The target is a cell wall-associated hydrolase from Actinomycetes, possibly just one domain of it: MFELDPPDLRSSELWADAEFTERVAVACPLDLVLFNATQDAWGAHVGVCVGDDQILHLCAEVGHPVVWSWQEFAERKRYRTVVGIKRVVRRVDECPQP

The starting binder is a 73-residue, three-helix minibinder: MSEVEKLIEELKKILREIGSLSSVFGGKLSKKAEKLYLRLLKVIFELAAEGKISEEELKKIFKEAKRIYEENQ

Backbone model:
């Protein structure tokens, strides 16, 4: 598991990671969605898909976590580009293998 | 208690704390809100890595949290 330790959730590192996460085309619950004004992952805003087209995120407009729809992100210039979606790779119970 | 059950309980606890925070928040960015969100992300990451909770149960947990948040606006 790579570090998500505050205060430095680095969205570009999340986007680049191939060890603990994979890029996916369709968001499912628990997937991480990256939003930015452009397709650049640097400085992208990260939200969590919670099902039914709803994204939980730390909303700078109100200063606390809220749930927004995809439309609500699309209405803001800062978030109108979906850089991509990341899915955490399921940890496999490792059997000892010689 | 299994590791997955511990993660689920922690998720529910964090979501309740977030709901309580939004009911008393005065429009100012709070370090408490930021810390809660980062704790939430860590729990979500671990829960997804375990892969043992159903999509339906996840949806129920987040739907209840959203409902509580909306009641506190």
């Amino acid at each position: 598991m790579f570090e998500l330790d505050p205060p430095d959730l680095r969205s570009s590192e999340l986007w680049a990671d191939a060890e603990f996460t994979e890029r996916v085309a369709v968001a499912c619950p628990l997937d991480l969605v990256l939003f930015n004004a452009t397709q650049d992952a640097w400085g992208a805003h990260v939200g969590v898909c919670v099902g039914d087209d709803q994204i939980l995120h730390l909303c700078a407009e109100v200063g606390h976590p809220v749930v927004w729809s995809w439309q609500e992100f699309a209405e803001r210039k800062r978030y109108r580009t979906v850089v991509g979606i990341k899915r955490v790779v399921r940890r496999v119970d490792e059997c000892p293998q010689p | 208690m299994s590791e997955v059950e511990k993660l689920i309980e922690e998720l529910k606890k964090i979501l309740r704390e977030i709901g309580s925070l939004s009911s008393v928040f005065g429009g100012k960015l709070s370090k408490k809100a930021e810390k809660l969100y980062l704790r939430l992300l860590k729990v979500i990451f671990e829960l997804a890595a375990e892969g043992k909770i159903s999509e339906e149960e996840l949806k129920k947990i987040f739907k209840e949290a959203k409902r509580i948040y909306e009641e506190n606006q």

The site is a largely hydrophobic surface formed by the target's strand residues L30, L32, V48, V50, L56, L58, H64, P65 and V88, with P29, D52 and R91 in the adjoining loops. The binder lays its second and third helices across this surface, while its first helix reaches the target's H64 and P65. Every structure and outcome here is computed, and none has been confirmed by experiment. Each mutant is compared with the baseline, the best design up to that point.

We begin with K59Y in the third helix, where the binder's lysine lies against the target's P29 and G51. The mutation is predicted to impair binding. The tyrosine keeps G51 and hydrogen-bonds to the target's D52, but leaves P29. A neutral ring may be a poorer neighbour for that aspartate than a flexible, positive side chain.

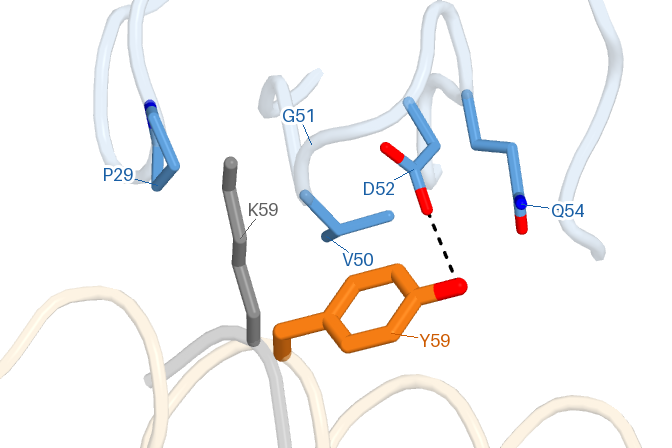
K59Y near the target's P29, G51 and D52, with the old side chain gray, the new one orange and target residues blue. Throughout, dashed lines are the polar contacts of just the one model drawn; the discussion ignores those that don't recur across predictions.

Y37F removes a hydroxyl from the second helix. The binder's tyrosine hydrogen-bonds to the backbone of the target's V46 and rests on the target's H57, L58 and P65. This is also predicted to impair binding. Phenylalanine holds those ring contacts and adds the target's L56, so the missing hydrogen bond is the likeliest cost in this background.

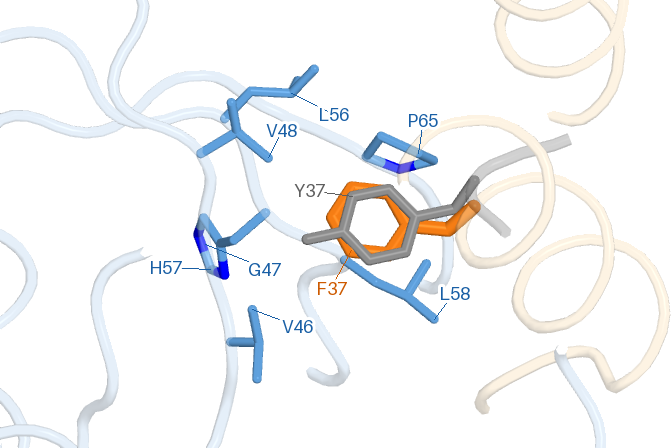
Y37F among the target's V46, L56, H57, L58 and P65.

Near the binder's C-terminus, Y69H replaces a tyrosine that leans on the target's H64 and V66. Here the change is predicted to improve binding, and Y69H enters the baseline. The histidine has no lasting contact with the target, so the contacts do not explain the gain.

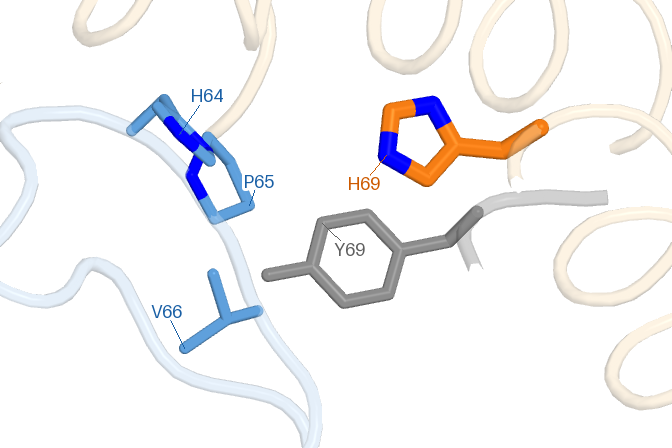
Y69H beside the target's H64, P65 and V66.

E55W+K59Y puts two aromatics on the third helix. In the current baseline, E55 touches the target's P29, and K59 lies along the target's G51 and D52, forming a salt bridge with the latter. Together the mutations are predicted to impair binding. The tryptophan covers the target's P29 and L30, while the tyrosine stays by G51 and D52 without the ion pair. That loss is a plausible cause, given the earlier K59Y result, but the tryptophan's share is unknown.

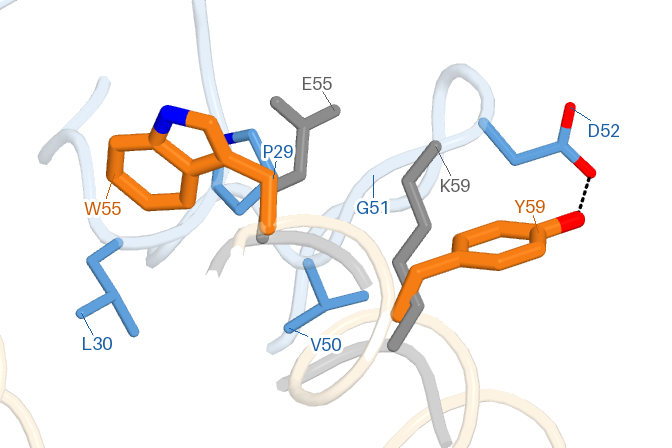
E55W+K59Y with the target's P29, L30, G51 and D52.

I44Y alters the middle of the second helix, where isoleucine sits against the target's L30 and V48. It is predicted to impair binding severely. The complex can no longer be modelled reliably, so there are no new contacts to read. Presumably a long ring with a polar tip does not fit between the helix and these aliphatic side chains.

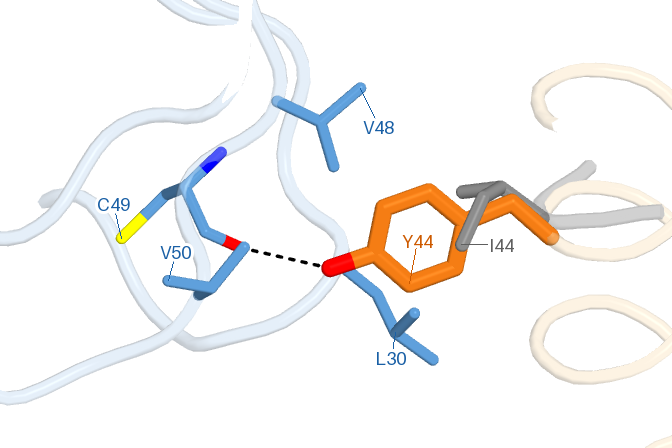
I44Y by the target's L30, V48 and V50.

Y37T exchanges the tyrosine, with its bond to the target's V46 backbone and its contacts with the target's H57, L58 and P65, for a short, branched residue. Again the change is predicted to impair binding greatly, and the binder's placement becomes uncertain. Threonine has a hydroxyl too, but probably lacks both the reach and the flat surface needed to fill this spot.

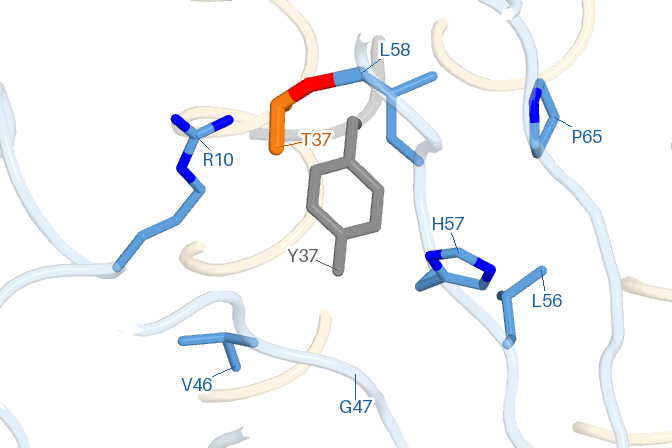
Y37T with the target's V46, H57, L58 and P65.

I44V trims one carbon from the isoleucine that meets the target's L30 and V48. This mutation is predicted to improve binding and joins Y69H in the baseline. Valine touches the same two residues. Taken with I44Y, that suggests a tight space, in which a smaller hydrophobic side chain lets the helix settle more comfortably.

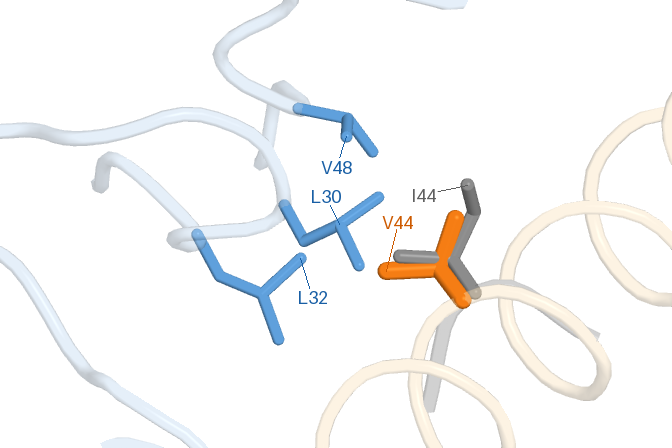
I44V facing the target's L30, L32 and V48.

Y37F now returns on the updated baseline, where the tyrosine still bonds to the target's V46 and lies on its H57, L58 and P65. This time predicted binding is essentially unchanged, and the tyrosine stays. Phenylalanine loses the hydrogen bond and picks up the target's L56 just as before, so the contacts do not account for the different result. The hydroxyl's value seems to depend on the background, and the ring looks like the more important feature.

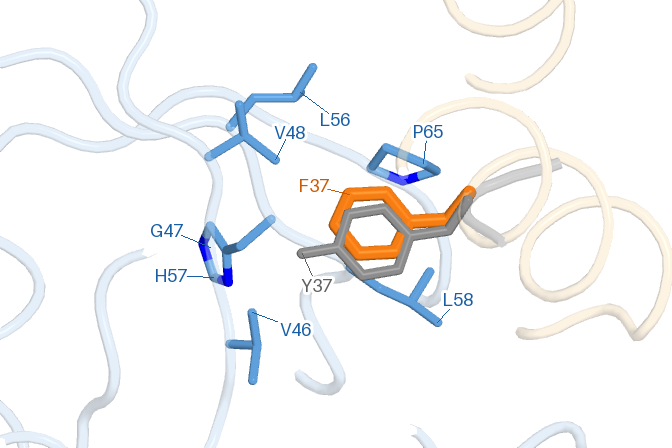
Y37F against the target's V46, V48, L56, H57, L58 and P65.

E55F replaces the third-helix glutamate that now touches the target's C28 and P29. It makes no appreciable difference to predicted binding and is not kept. Phenylalanine meets the same two residues, so this edge of the site apparently accepts a ring without rewarding it.

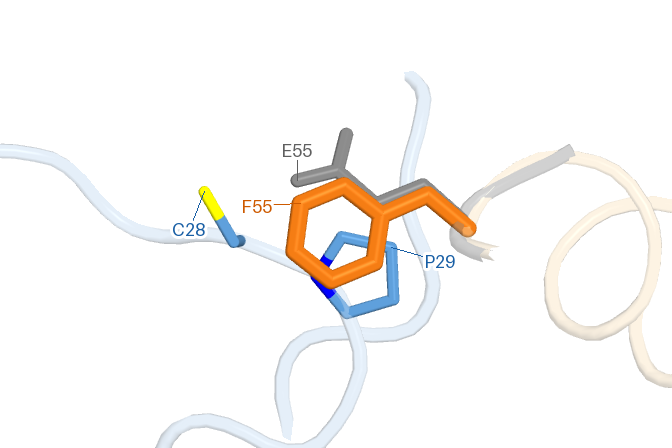
E55F next to the target's C28 and P29.

With A48K, a long, charged side chain replaces the binder's alanine, which is tucked against the target's L30 and V88. The mutation is predicted to impair binding sharply. Lysine keeps both contacts but brings its positive charge close to the target's R87, and the salt bridge between the binder's E50 and the target's R91 disappears. Repulsion and crowding probably combine to disturb this end of the helix.

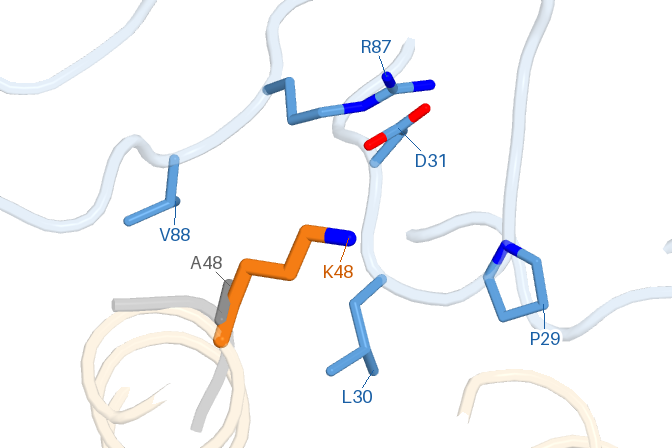
A48K with the target's L30, R87 and V88.

A33G strips the methyl group from a second-helix alanine that contacts the target's H64. Predicted binding stays about level, and the alanine is retained. Glycine only grazes the target's L58 and P65, but a new backbone hydrogen bond links the binder's S30 to the target's G63. The small loss and small gain may cancel.

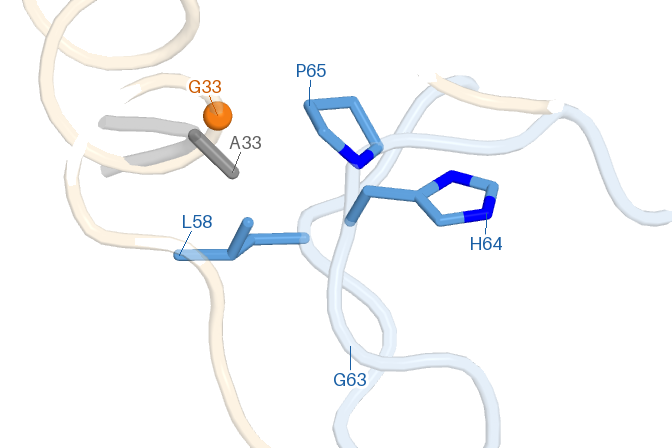
A33G near the target's L58, G63, H64 and P65.

E50Q+L58A changes two different kinds of contact. The binder's E50 forms a salt bridge with the target's R91 and a hydrogen bond, involving backbone, with R90, while the binder's L58 rests on the target's P29 and L30. The pair is predicted to impair binding heavily, and no dependable arrangement of the complex emerges. Losing the charge, the hydrophobic bulk or both could be responsible, and this mutant cannot separate them.

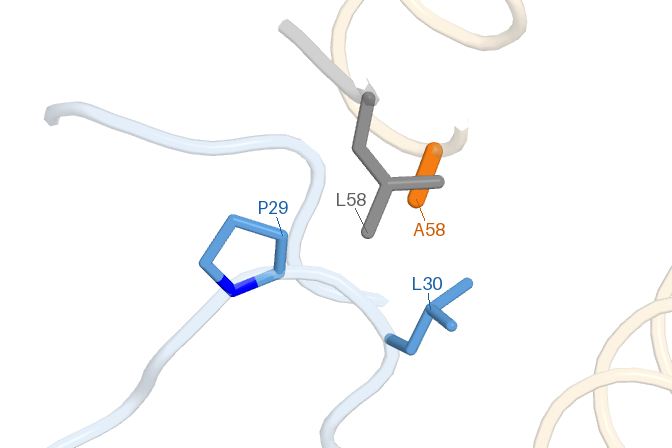
The L58A mutation opposite the target's P29 and L30.

Y37W+K59R enlarges two side chains while preserving their character. The binder's Y37 has its usual bond to the target's V46 and contacts with the target's H57, L58 and P65, and K59 touches the target's P29 and G51 and pairs with D52. The combination is predicted to improve binding, so both mutations pass into the baseline. Tryptophan gives up the hydrogen bond but extends over the target's V48 and L56 as well as the three residues under the old ring. Arginine keeps only the D52 salt bridge. Broader hydrophobic coverage and a better ion pair are both reasonable explanations, and neither mutation can be credited alone.

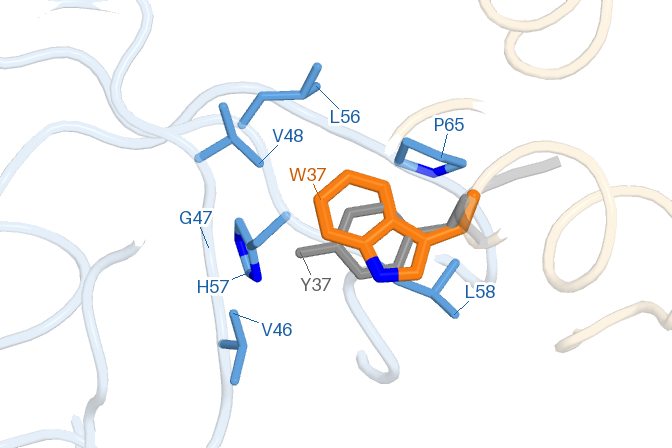
The Y37W mutation amid the target's V48, L56, H57, L58 and P65.

L58Q puts a polar residue of similar size in place of the binder's leucine on the target's P29 and L30. It is predicted to impair binding. Glutamine reaches the same partners, and elsewhere the binder's G27 gains a backbone hydrogen bond to the target's G63 and the binder's A49 settles against R91 of the target. Even so, an amide probably suits this nonpolar patch poorly, which also makes L58A a credible contributor to the earlier double mutant's result.

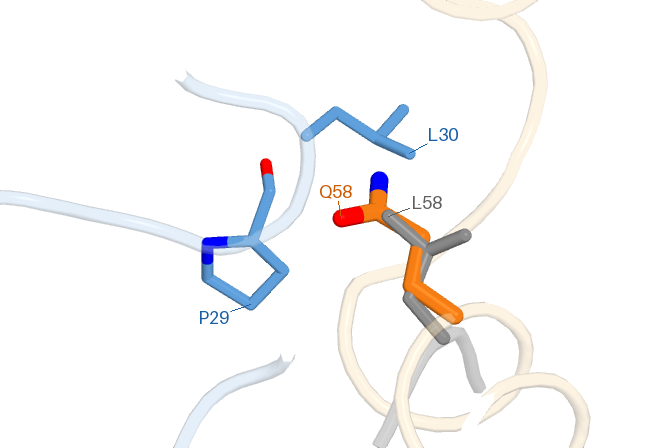
L58Q against the target's P29 and L30.

In the loop between the binder's first two helices, K28Q neutralizes a lysine that only brushes the target's V62 and G63. The predicted effect on binding is negligible, and the baseline stands. Glutamine is just as loosely engaged, skimming the target's A60 and G63, although the binder's A49 again gains contact with the target's R91. Position 28 seems too peripheral for its charge to count for much.

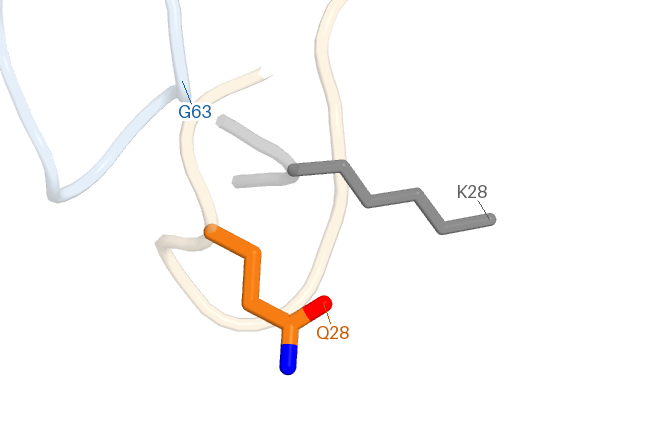
K28Q close to the target's G63.

K42R+E56K changes one residue in the second helix and one in the third, neither in steady contact with the target. The pair leaves predicted binding much as it was and is not carried forward. The arginine makes a glancing contact with the target's L4, the new lysine finds no partner, and the binder's L38 picks up the target's P6. These fringe contacts appear to be worth little.

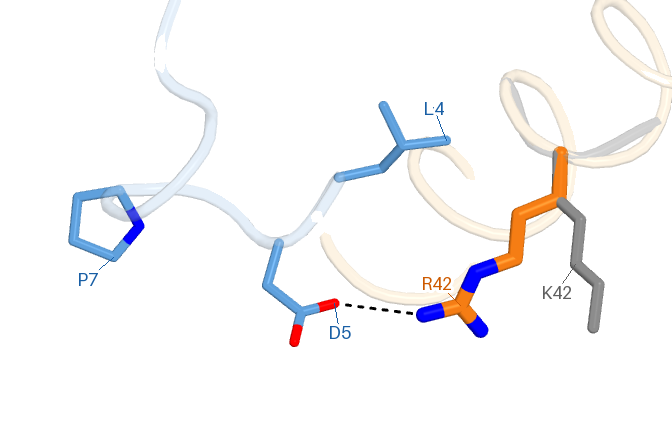
The K42R mutation near the target's L4, D5 and P7.

E56K by itself reverses the charge of that unengaged third-helix glutamate. It is predicted neither to improve nor to impair binding, so the glutamate remains. The lysine also stays clear of the target, consistent with a position outside the interface.

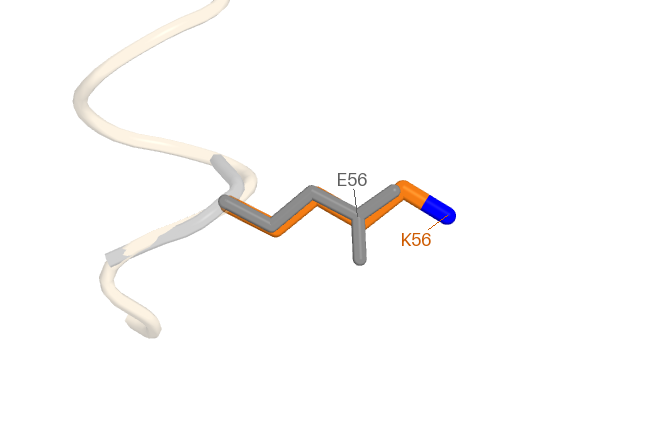
E56K, with no target residue near enough to be drawn.

L21V shortens a first-helix leucine that now lies against the target's H64. The substitution is predicted to impair binding, and the leucine is kept. Valine scarcely reaches the histidine. The same residue that suits position 44 is probably too short here, and its branching near the backbone may also be less favorable for the helix.

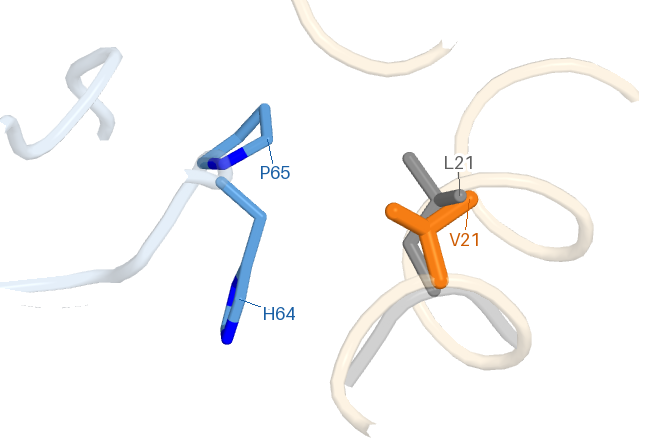
L21V alongside the target's H64 and P65.

The best design overall carries Y37W+I44V+K59R+Y69H, has a confidently modelled interface, and is predicted to bind far better than the starting binder: MSEVEKLIEELKKILREIGSLSSVFGGKLSKKAEKLWLRLLKVVFELAAEGKISEEELRKIFKEAKRIHEENQ

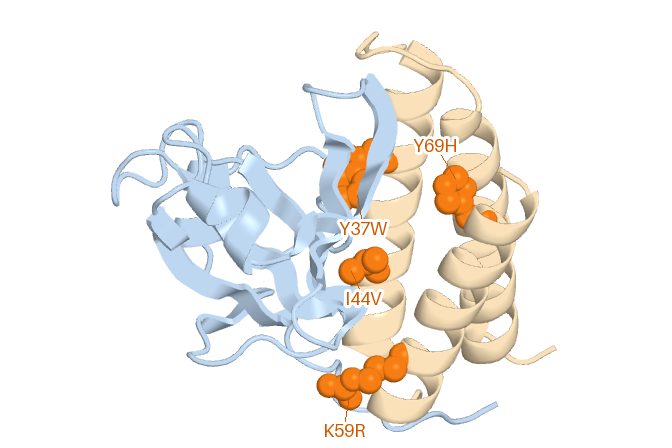
The whole final complex, with the target pale blue, the binder pale orange and the side chains that differ from the start as orange spheres.

For this target, the predictions favor a hydrophobic core with side chains sized to each position. Binder position 37 calls for a large aromatic over the target's L56, H57, L58 and P65, with tryptophan the choice when accompanied by R59. Around the target's L30, they favor a compact valine at binder position 44, alanine at 48 and leucine at 58. At the target's H64, the binder's L21 does better than valine. The binder's F45 and F62 complete the modelled core, though neither was varied.

At the rim, the predictions favor a positive residue at binder position 59 facing the target's D52, which the binder's K63 also pairs with in the final model. The binder's E46 and E50 meet the target's R91 and are sensible to keep, though their individual value is untested. Histidine is preferred to tyrosine at binder position 69 for reasons that remain unclear, while positions 28, 33, 42, 55 and 56 tolerate the changes that leave the rest of the interface in place. The things to avoid in the binder are a small residue at 37, a bulky ring at 44, a long positive side chain at 48 beside the target's R87, a polar residue at 58 and tyrosine at 59.